# Designing a nanobody against RsfS

The target was the ribosomal silencing factor RsfS from Chrysiogenaceae.

Target sequence: MKSSELLERIHQLADEKHAADVKALELAGVSSFADYFYICTAQSARQAQAIADHIRETVKKEAGVSVLGAEGYDTGEWVLLDFGDIIVHIFSPQLREYYRLESLWEGAPEVNFEVSSSEHRQDPQ

Starting nanobody: QVQLQESGGGLVQAGGSLRLSCAASGTISSFYFMGWYRQAPGKERELVAGIIKGVPPGYADSVKSRFTISRDNAKNTVYLQMNSLKPEDTAVYYCAAFSYSNLLDLYWGQGTQVTVSS

The two are predicted to dock like this:
Amino acid sequence: MKSSELLERIHQLADEKHAADVKALELAGVSSFADYFYICTAQSARQAQAIADHIRETVKKEAGVSVLGAEGYDTGEWVLLDFGDIIVHIFSPQLREYYRLESLWEGAPEVNFEVSSSEHRQDPQ
Amino acid sequence: QVQLQESGGGLVQAGGSLRLSCAASGTISSFYFMGWYRQAPGKERELVAGIIKGVPPGYADSVKSRFTISRDNAKNTVYLQMNSLKPEDTAVYYCAAFSYSNLLDLYWGQGTQVTVSS
């Protein structure tokens, strides 16, 4: 499975658990680095854990891909899932604002996802 | 406990270079994030550069191409090479680290002064 396809699936799974303020960044680097940074916000520790569980379990089932590392699950304030080619961050609103970690890669190309069945947008002309 | 110790600050002419070092000590053998914040008088602390495991180094736009961050994982030490320094870079530079298991406990160094004269 290509990392771009895995990223799209990860987004669908996060969206199913109502992850907010999604930002996905394409990282240009050497071959030993991740290809994508996926960042989202969960409004509670329980939601962060639910997002993390849904992603980890479903990706394992569907693609046979296990996380290489997972951190911060117990507190749910900042959860990291490391899939190697994709690094997933689930922040509380407070920690996302406090650290502003994504600002270090603001110049990176942002990945735009296709419209999902749960996302409807009307753009009047 | 974990201690962060910065070194390498000082006074330098505009256009000059400095290299900051930050060594971690204590019981934490690896950090998820190590990086540099800076704070000029009367301004808010801003994130300058950082390293996250498995991710290319990141930089604030104001220092991109002039600053280079690197990490020696065996020594838990982070370096900030600062080239083409400008008076706007004058600030106290703070090393910061987050551990994997306690992301609410940000570890800070005591800061090192960098002064760039025109």

The target site combined strand residues such as Glu71, Trp78 and Leu80, helical residues such as Tyr99, Leu101, Leu104 and Trp105, and a loop carrying Phe33 and Ala34. The nanobody approached it with all three CDR loops and part of its framework. Numbering is sequential along each chain and follows no antibody scheme. Every structure and binding effect described here was computed, not measured.

## Tyrosine 100 to proline

Tyr100, in the binder's CDR3, rested against target Glu71. With proline engineered in, the target was predicted to find the nanobody a tighter partner, and this candidate became the current lead.

Pro100 kept that contact and also reached target Trp78 and Leu80, while binder Ser101 gained a hydrogen bond to target Glu71. The compact ring probably suited this hydrophobic patch and may have steadied the loop.

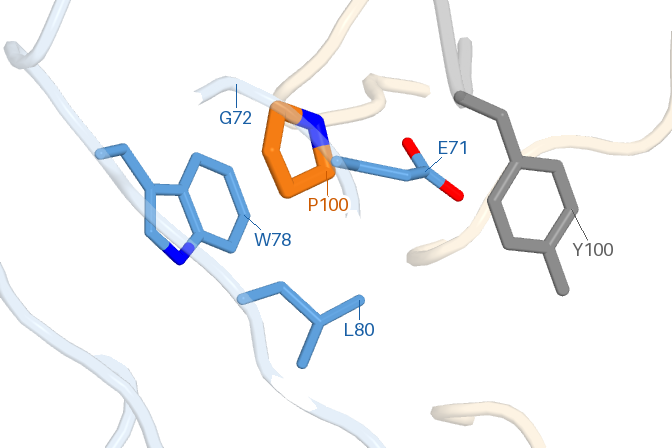
Tyrosine 100 to proline near target Glu71, Gly72, Trp78 and Leu80, with the old binder laid onto the new pose (old side chain gray, new orange, target blue). Each close-up shows one of several predicted models, with close polar atoms joined by dashes; a bond that most other predictions lack is treated as absent in the text.

## Phenylalanine 98 to leucine

Phe98 in CDR3 lay against target Trp78, Tyr99 and Leu101. Swapping in leucine gave a far weaker predicted binder, and the current lead stayed.

The candidate could not be placed reliably on the target. Leucine is hydrophobic too, so the broad aromatic face was probably what mattered.

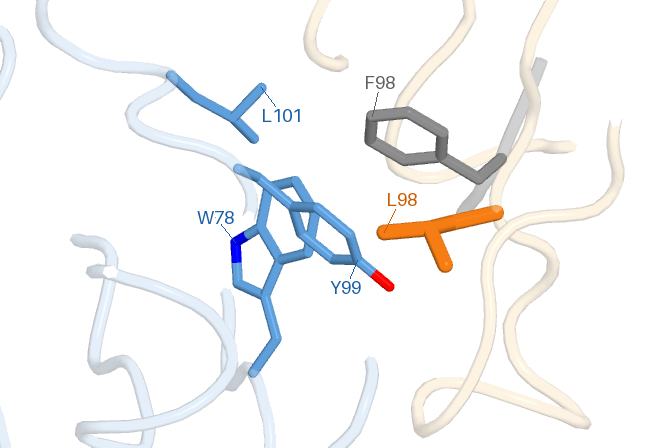
Phenylalanine 98 to leucine, with target Trp78, Tyr99 and Leu101.

## Glycine 58 to alanine and leucine 106 to alanine

Gly58 in CDR2 grazed target Leu104 and Trp105, while Leu106 in CDR3 had no stable contact in the current lead. In predicted binding, the candidate was improved, and both replacements were kept.

Ala58 nestled against both target residues, suggesting that its methyl group filled a small hydrophobic gap, although neither replacement was tested alone. Binder Tyr37 met target Tyr99, binder Val55 moved from target Trp105 to Phe37, and binder Glu44 neared the like-charged target Glu97. Binder Pro56 lost its contacts with target Leu27 and Trp105.

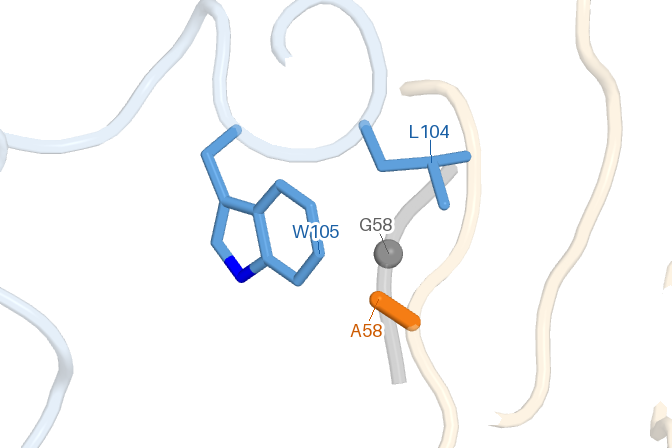
Glycine 58 to alanine, with target Leu104 and Trp105.

## Lysine 53 to arginine

Lys53 in CDR2 had no lasting contact with the target. With arginine there, the nanobody was predicted to be a tighter partner and became the current lead.

Arg53 formed a salt bridge with target Glu71. Both side chains are positive, so arginine's longer reach and forked hydrogen-bonding tip probably made the difference.

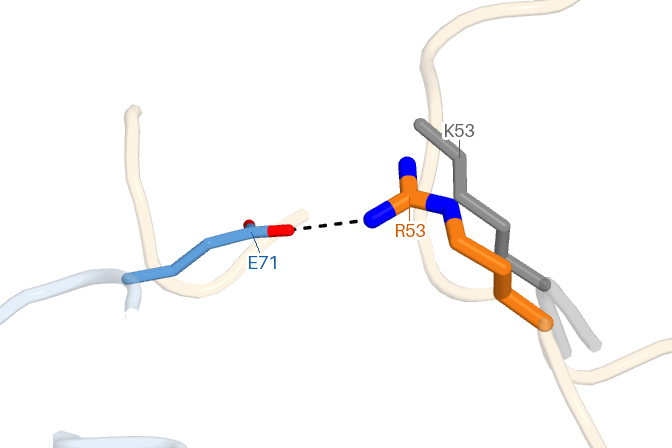
Lysine 53 to arginine, with target Glu71.

## Serine 99 to glycine

Ser99 in CDR3 brushed target Glu71 and Trp78. Swapping in glycine left predicted binding about the same, and the current lead stayed.

Gly99 still skimmed target Trp78, suggesting that the serine side chain had contributed little.

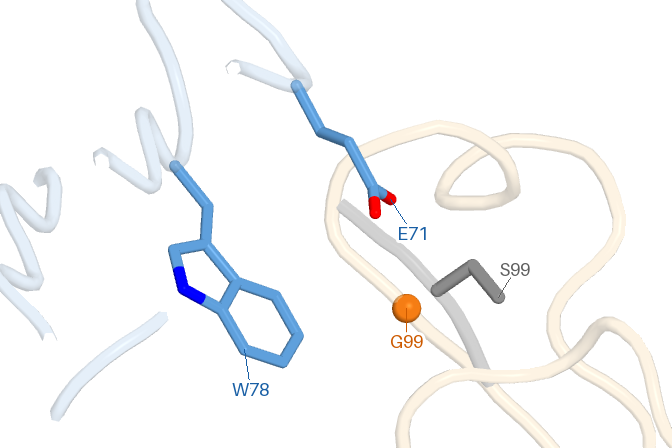
Serine 99 to glycine, with target Glu71 and Trp78.

## Tyrosine 59 to aspartate and phenylalanine 98 to arginine

Tyr59 in CDR2 grazed target Leu104, and binder Phe98 lay against target Trp78 and Tyr99. In modelled binding, the candidate was severely impaired, and it was dropped.

No dependable pose emerged. Placing a charge where Phe98 had packed was a plausible cause, but the aspartate may have contributed.

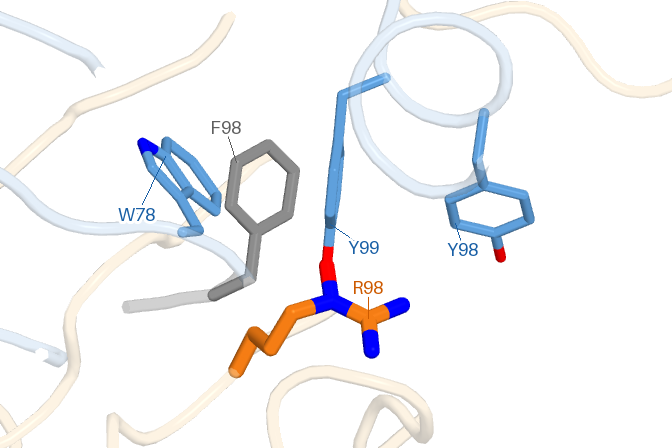
Phenylalanine 98 to arginine, with target Trp78, Tyr98 and Tyr99.

## Glycine 54 to proline

Gly54 in CDR2 shared a backbone-to-backbone hydrogen bond with target Ala34. With proline built in, the target was expected to find the nanobody a much looser partner, so glycine stayed.

Pro54 touched target Ile87, but the hydrogen bond was gone. Proline lacks an amide hydrogen and restricts backbone angles, either of which could have broken the pairing.

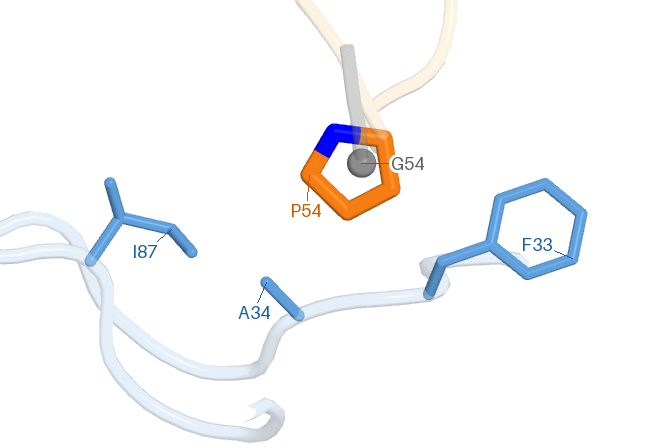
Glycine 54 to proline, with target Phe33, Ala34 and Ile87.

## Phenylalanine 33 to leucine, phenylalanine 98 to tyrosine and serine 101 to glycine

Phe33 in CDR1 contacted target Leu101. In CDR3, Phe98 met target Trp78 and Tyr99, and Ser101 hydrogen-bonded to target Glu71. Swapping in all three gave a weaker predicted binder, which was set aside.

Binder Tyr98 kept both aromatic contacts, but Leu33 only grazed its partner and Gly101 lacked the hydrogen bond. Binder Asp61 also approached the like-charged target Glu106. Several small losses may have added up.

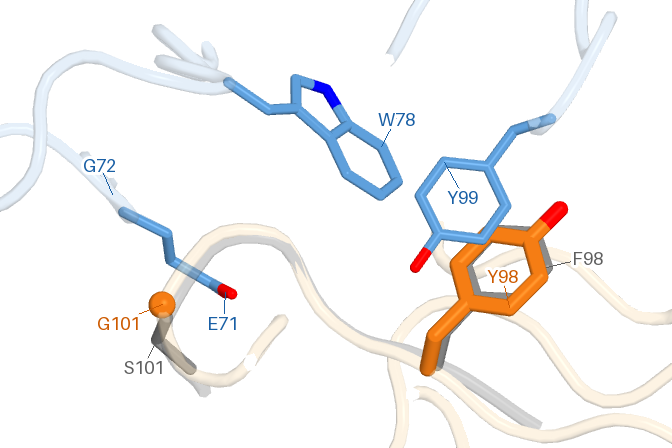
Phenylalanine 98 to tyrosine and serine 101 to glycine, with target Glu71, Gly72, Trp78 and Tyr99.

## Alanine 58 to phenylalanine and proline 100 to phenylalanine

Binder Ala58 sat against target Leu104 and Trp105, and binder Pro100 against target Glu71, Trp78 and Leu80. Computed binding was greatly impaired, and neither replacement was kept.

The complex could not be modelled with confidence. Either large ring may have crowded a space suited to a small residue.

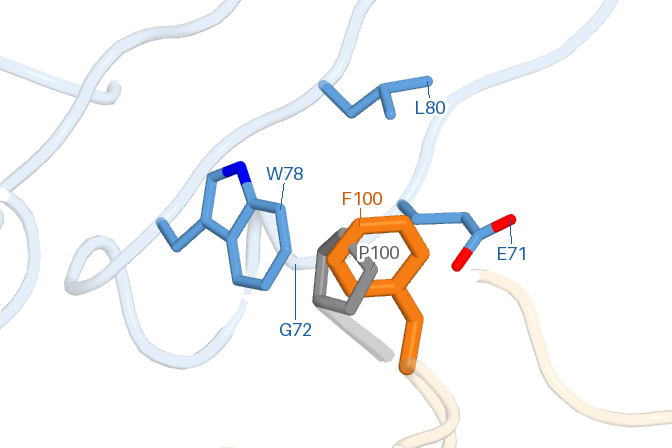
Proline 100 to phenylalanine, laid onto the earlier design's pose, with target Glu71, Gly72, Trp78 and Leu80.

## Proline 100 to tyrosine

Binder Pro100 still touched target Glu71, Trp78 and Leu80. With the original tyrosine restored, the nanobody was predicted to be a far looser partner, so proline stayed.

No reliable pose was found. Tyrosine had been accommodated in the starting design, so the interface may since have grown more dependent on proline's shape.

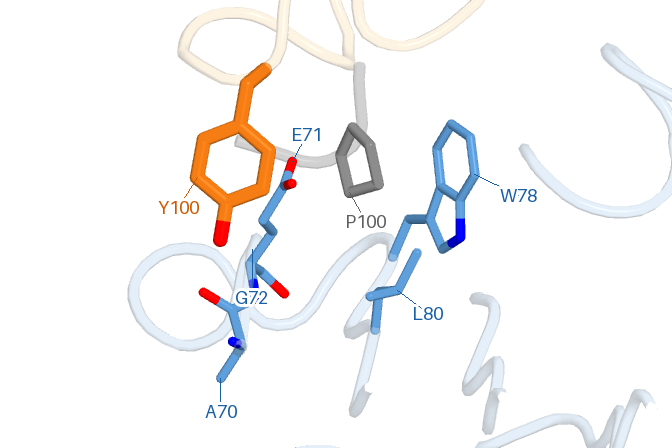
Proline 100 to tyrosine, laid onto the earlier design's pose, with target Ala70, Glu71, Gly72, Trp78 and Leu80.

## Serine 99 to proline

Binder Ser99 made only glancing contact with target Glu71 and Trp78. Swapping in proline produced a far weaker predicted binder, which was discarded.

Its placement on the target was uncertain. Since glycine had been tolerated, the likely problem was proline's constraint on the backbone.

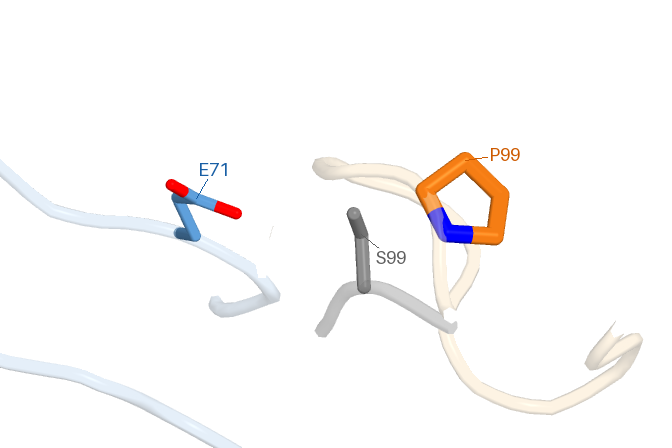
Serine 99 to proline, laid onto the earlier design's pose, with target Glu71.

## Glycine 54 to tryptophan and tyrosine 59 to tryptophan

Binder Gly54 paired with the backbone of target Ala34, and binder Tyr59 brushed target Leu104. Predicted binding was badly impaired, and the current lead stayed.

Trp54 lay against target Phe33 without the backbone bond, and binder Pro56 lost its contact with that same ring. Trp59 remained marginal. Bulk at position 54 was the likelier cause, though it was not isolated.

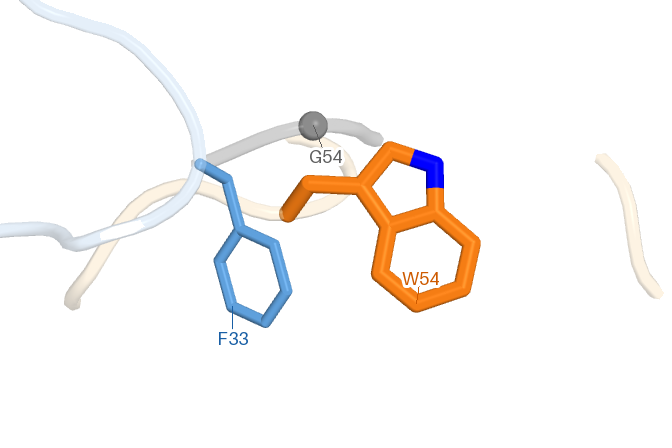
Glycine 54 to tryptophan, with target Phe33.

## Tyrosine 59 to phenylalanine

Binder Tyr59 only just reached target Leu104. With phenylalanine there, the target was predicted to find an essentially unchanged partner, and tyrosine was retained.

Phe59 made the same faint contact, so the hydroxyl appeared dispensable.

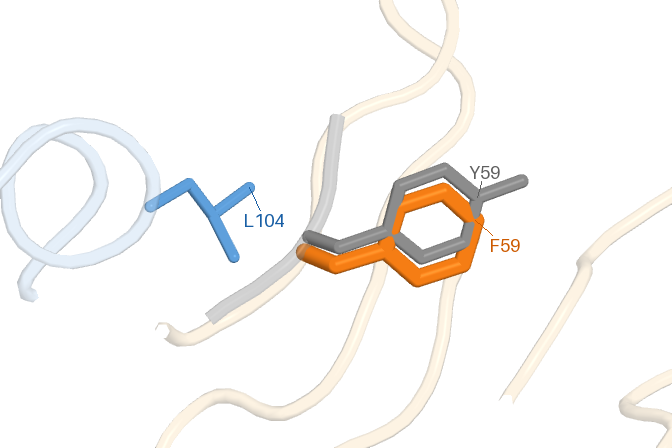
Tyrosine 59 to phenylalanine, with target Leu104.

## Serine 99 to glycine, asparagine 102 to aspartate and leucine 104 to glycine

In CDR3, Ser99 grazed target Glu71 and Trp78, while binder Asn102 and Leu104 had no persistent contacts. Swapping in all three gave a stronger predicted binder, which became the current lead.

The backbone of Gly104 hydrogen-bonded to target Tyr99, which Asp102 also brushed, and Gly99 skimmed target Trp78. Binder Ile52 lost contact with target Leu101. The glycines may have let the loop settle more favorably. Gly99 alone had been neutral, pointing to the other replacements or to the combination.

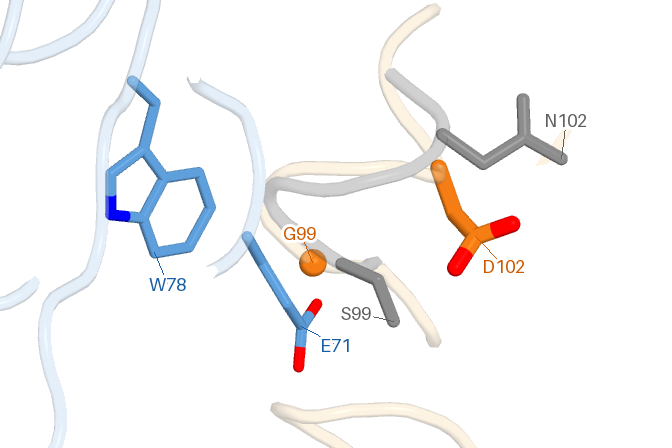
Asparagine 102 to aspartate and serine 99 to glycine, with target Glu71 and Trp78.

## Serine 101 to arginine

Binder Ser101 now touched target Glu71 and Gly72 only lightly. In predicted binding, the arginine candidate was about unchanged, and it was not adopted.

Arg101 leaned on target Glu71 without forming a salt bridge. With binder Arg53 already paired to that acid, another positive charge perhaps had little to add.

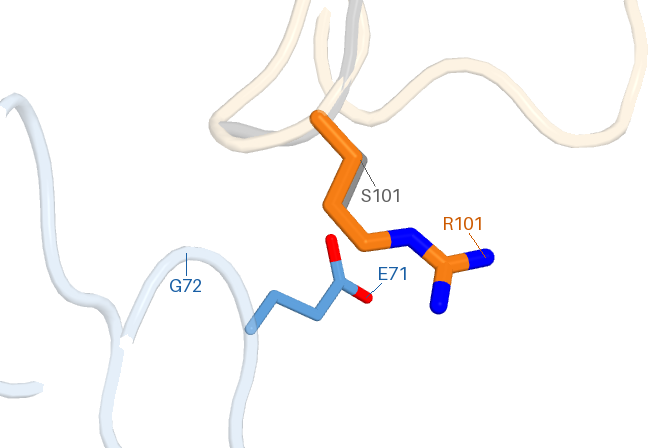
Serine 101 to arginine, with target Glu71 and Gly72.

## Proline 56 to isoleucine, phenylalanine 98 to valine and aspartate 102 to methionine

Pro56 in CDR2 met target Val30 and Phe33. In CDR3, Phe98 met target Trp78 and Tyr99, and Asp102 grazed the latter. With these replacements, the nanobody was predicted to be a much looser partner, and the current lead stayed.

Ile56 kept only target Phe33, Val98 kept both partners, and Met102 found no stable contact. Binder Arg53 gained contact with target Phe33 and a salt bridge to target Asp82, but binder Gly54 lost its backbone bond and Val55 left target Phe37. CDR2 had apparently shifted, though no single replacement could be blamed.

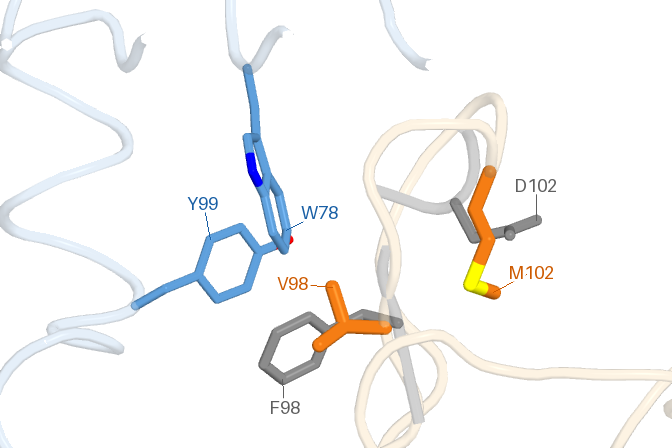
Phenylalanine 98 to valine and aspartate 102 to methionine, with target Trp78 and Tyr99.

## Proline 100 to tyrosine, now beside Gly99

In the remodelled CDR3, Pro100 rested on target Glu71, Trp78 and Leu80. Swapping in tyrosine gave a far weaker predicted binder, and proline was retained.

Tyr100 held no stable contact, and new contacts from binder Ile52 to target Phe37 and Leu101 evidently did not compensate. The larger ring probably could not use proline's niche.

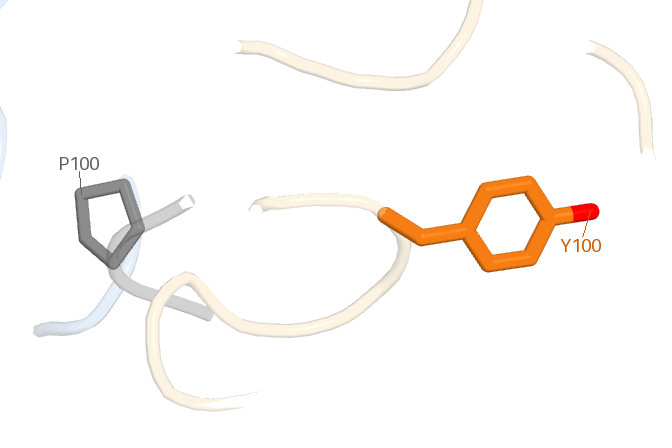
Proline 100 to tyrosine, with the old binder laid onto the new pose.

## The final design

The best design carried lysine 53 to arginine, glycine 58 to alanine, serine 99 to glycine, tyrosine 100 to proline, asparagine 102 to aspartate, leucine 104 to glycine and leucine 106 to alanine. It was predicted to bind far better than the starting nanobody, with a confidently modelled interface.

Final sequence: QVQLQESGGGLVQAGGSLRLSCAASGTISSFYFMGWYRQAPGKERELVAGIIRGVPPAYADSVKSRFTISRDNAKNTVYLQMNSLKPEDTAVYYCAAFGPSDLGDAYWGQGTQVTVSS

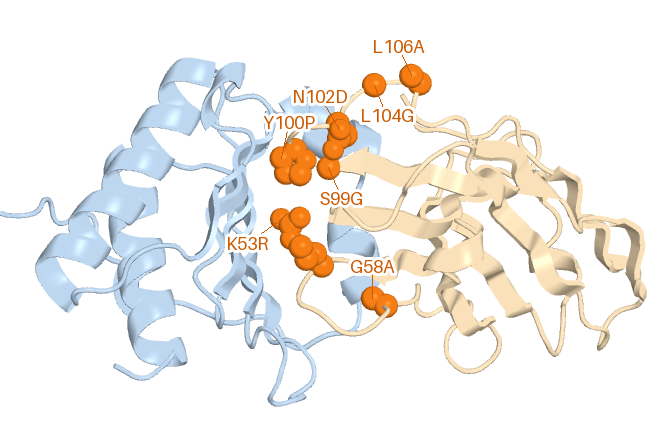
The final complex, with the target pale blue, the binder pale orange and side chains that differ from the start as orange spheres.

## What RsfS wanted from a binder

Around target Trp78, the predictions favored phenylalanine at binder position 98 and compact proline at 100, supported by binder Tyr32 and Leu103. In CDR2 they favored arginine at 53 to reach target Glu71, glycine at 54 to pair with target Ala34, and probably a small hydrophobic residue at 58. Framework Tyr37, Leu47 and Trp108, never varied, covered the target's helical residues, and binder Gly104 offered its backbone to target Tyr99.

Binder positions 59, 99 and 101 tolerated some change. The predictions disfavored proline at 54 or 99, large aromatic rings at 100, and loss of the ring at 98. Bulk at 54 or 58 also looked unfavorable, although it was tested only alongside other replacements.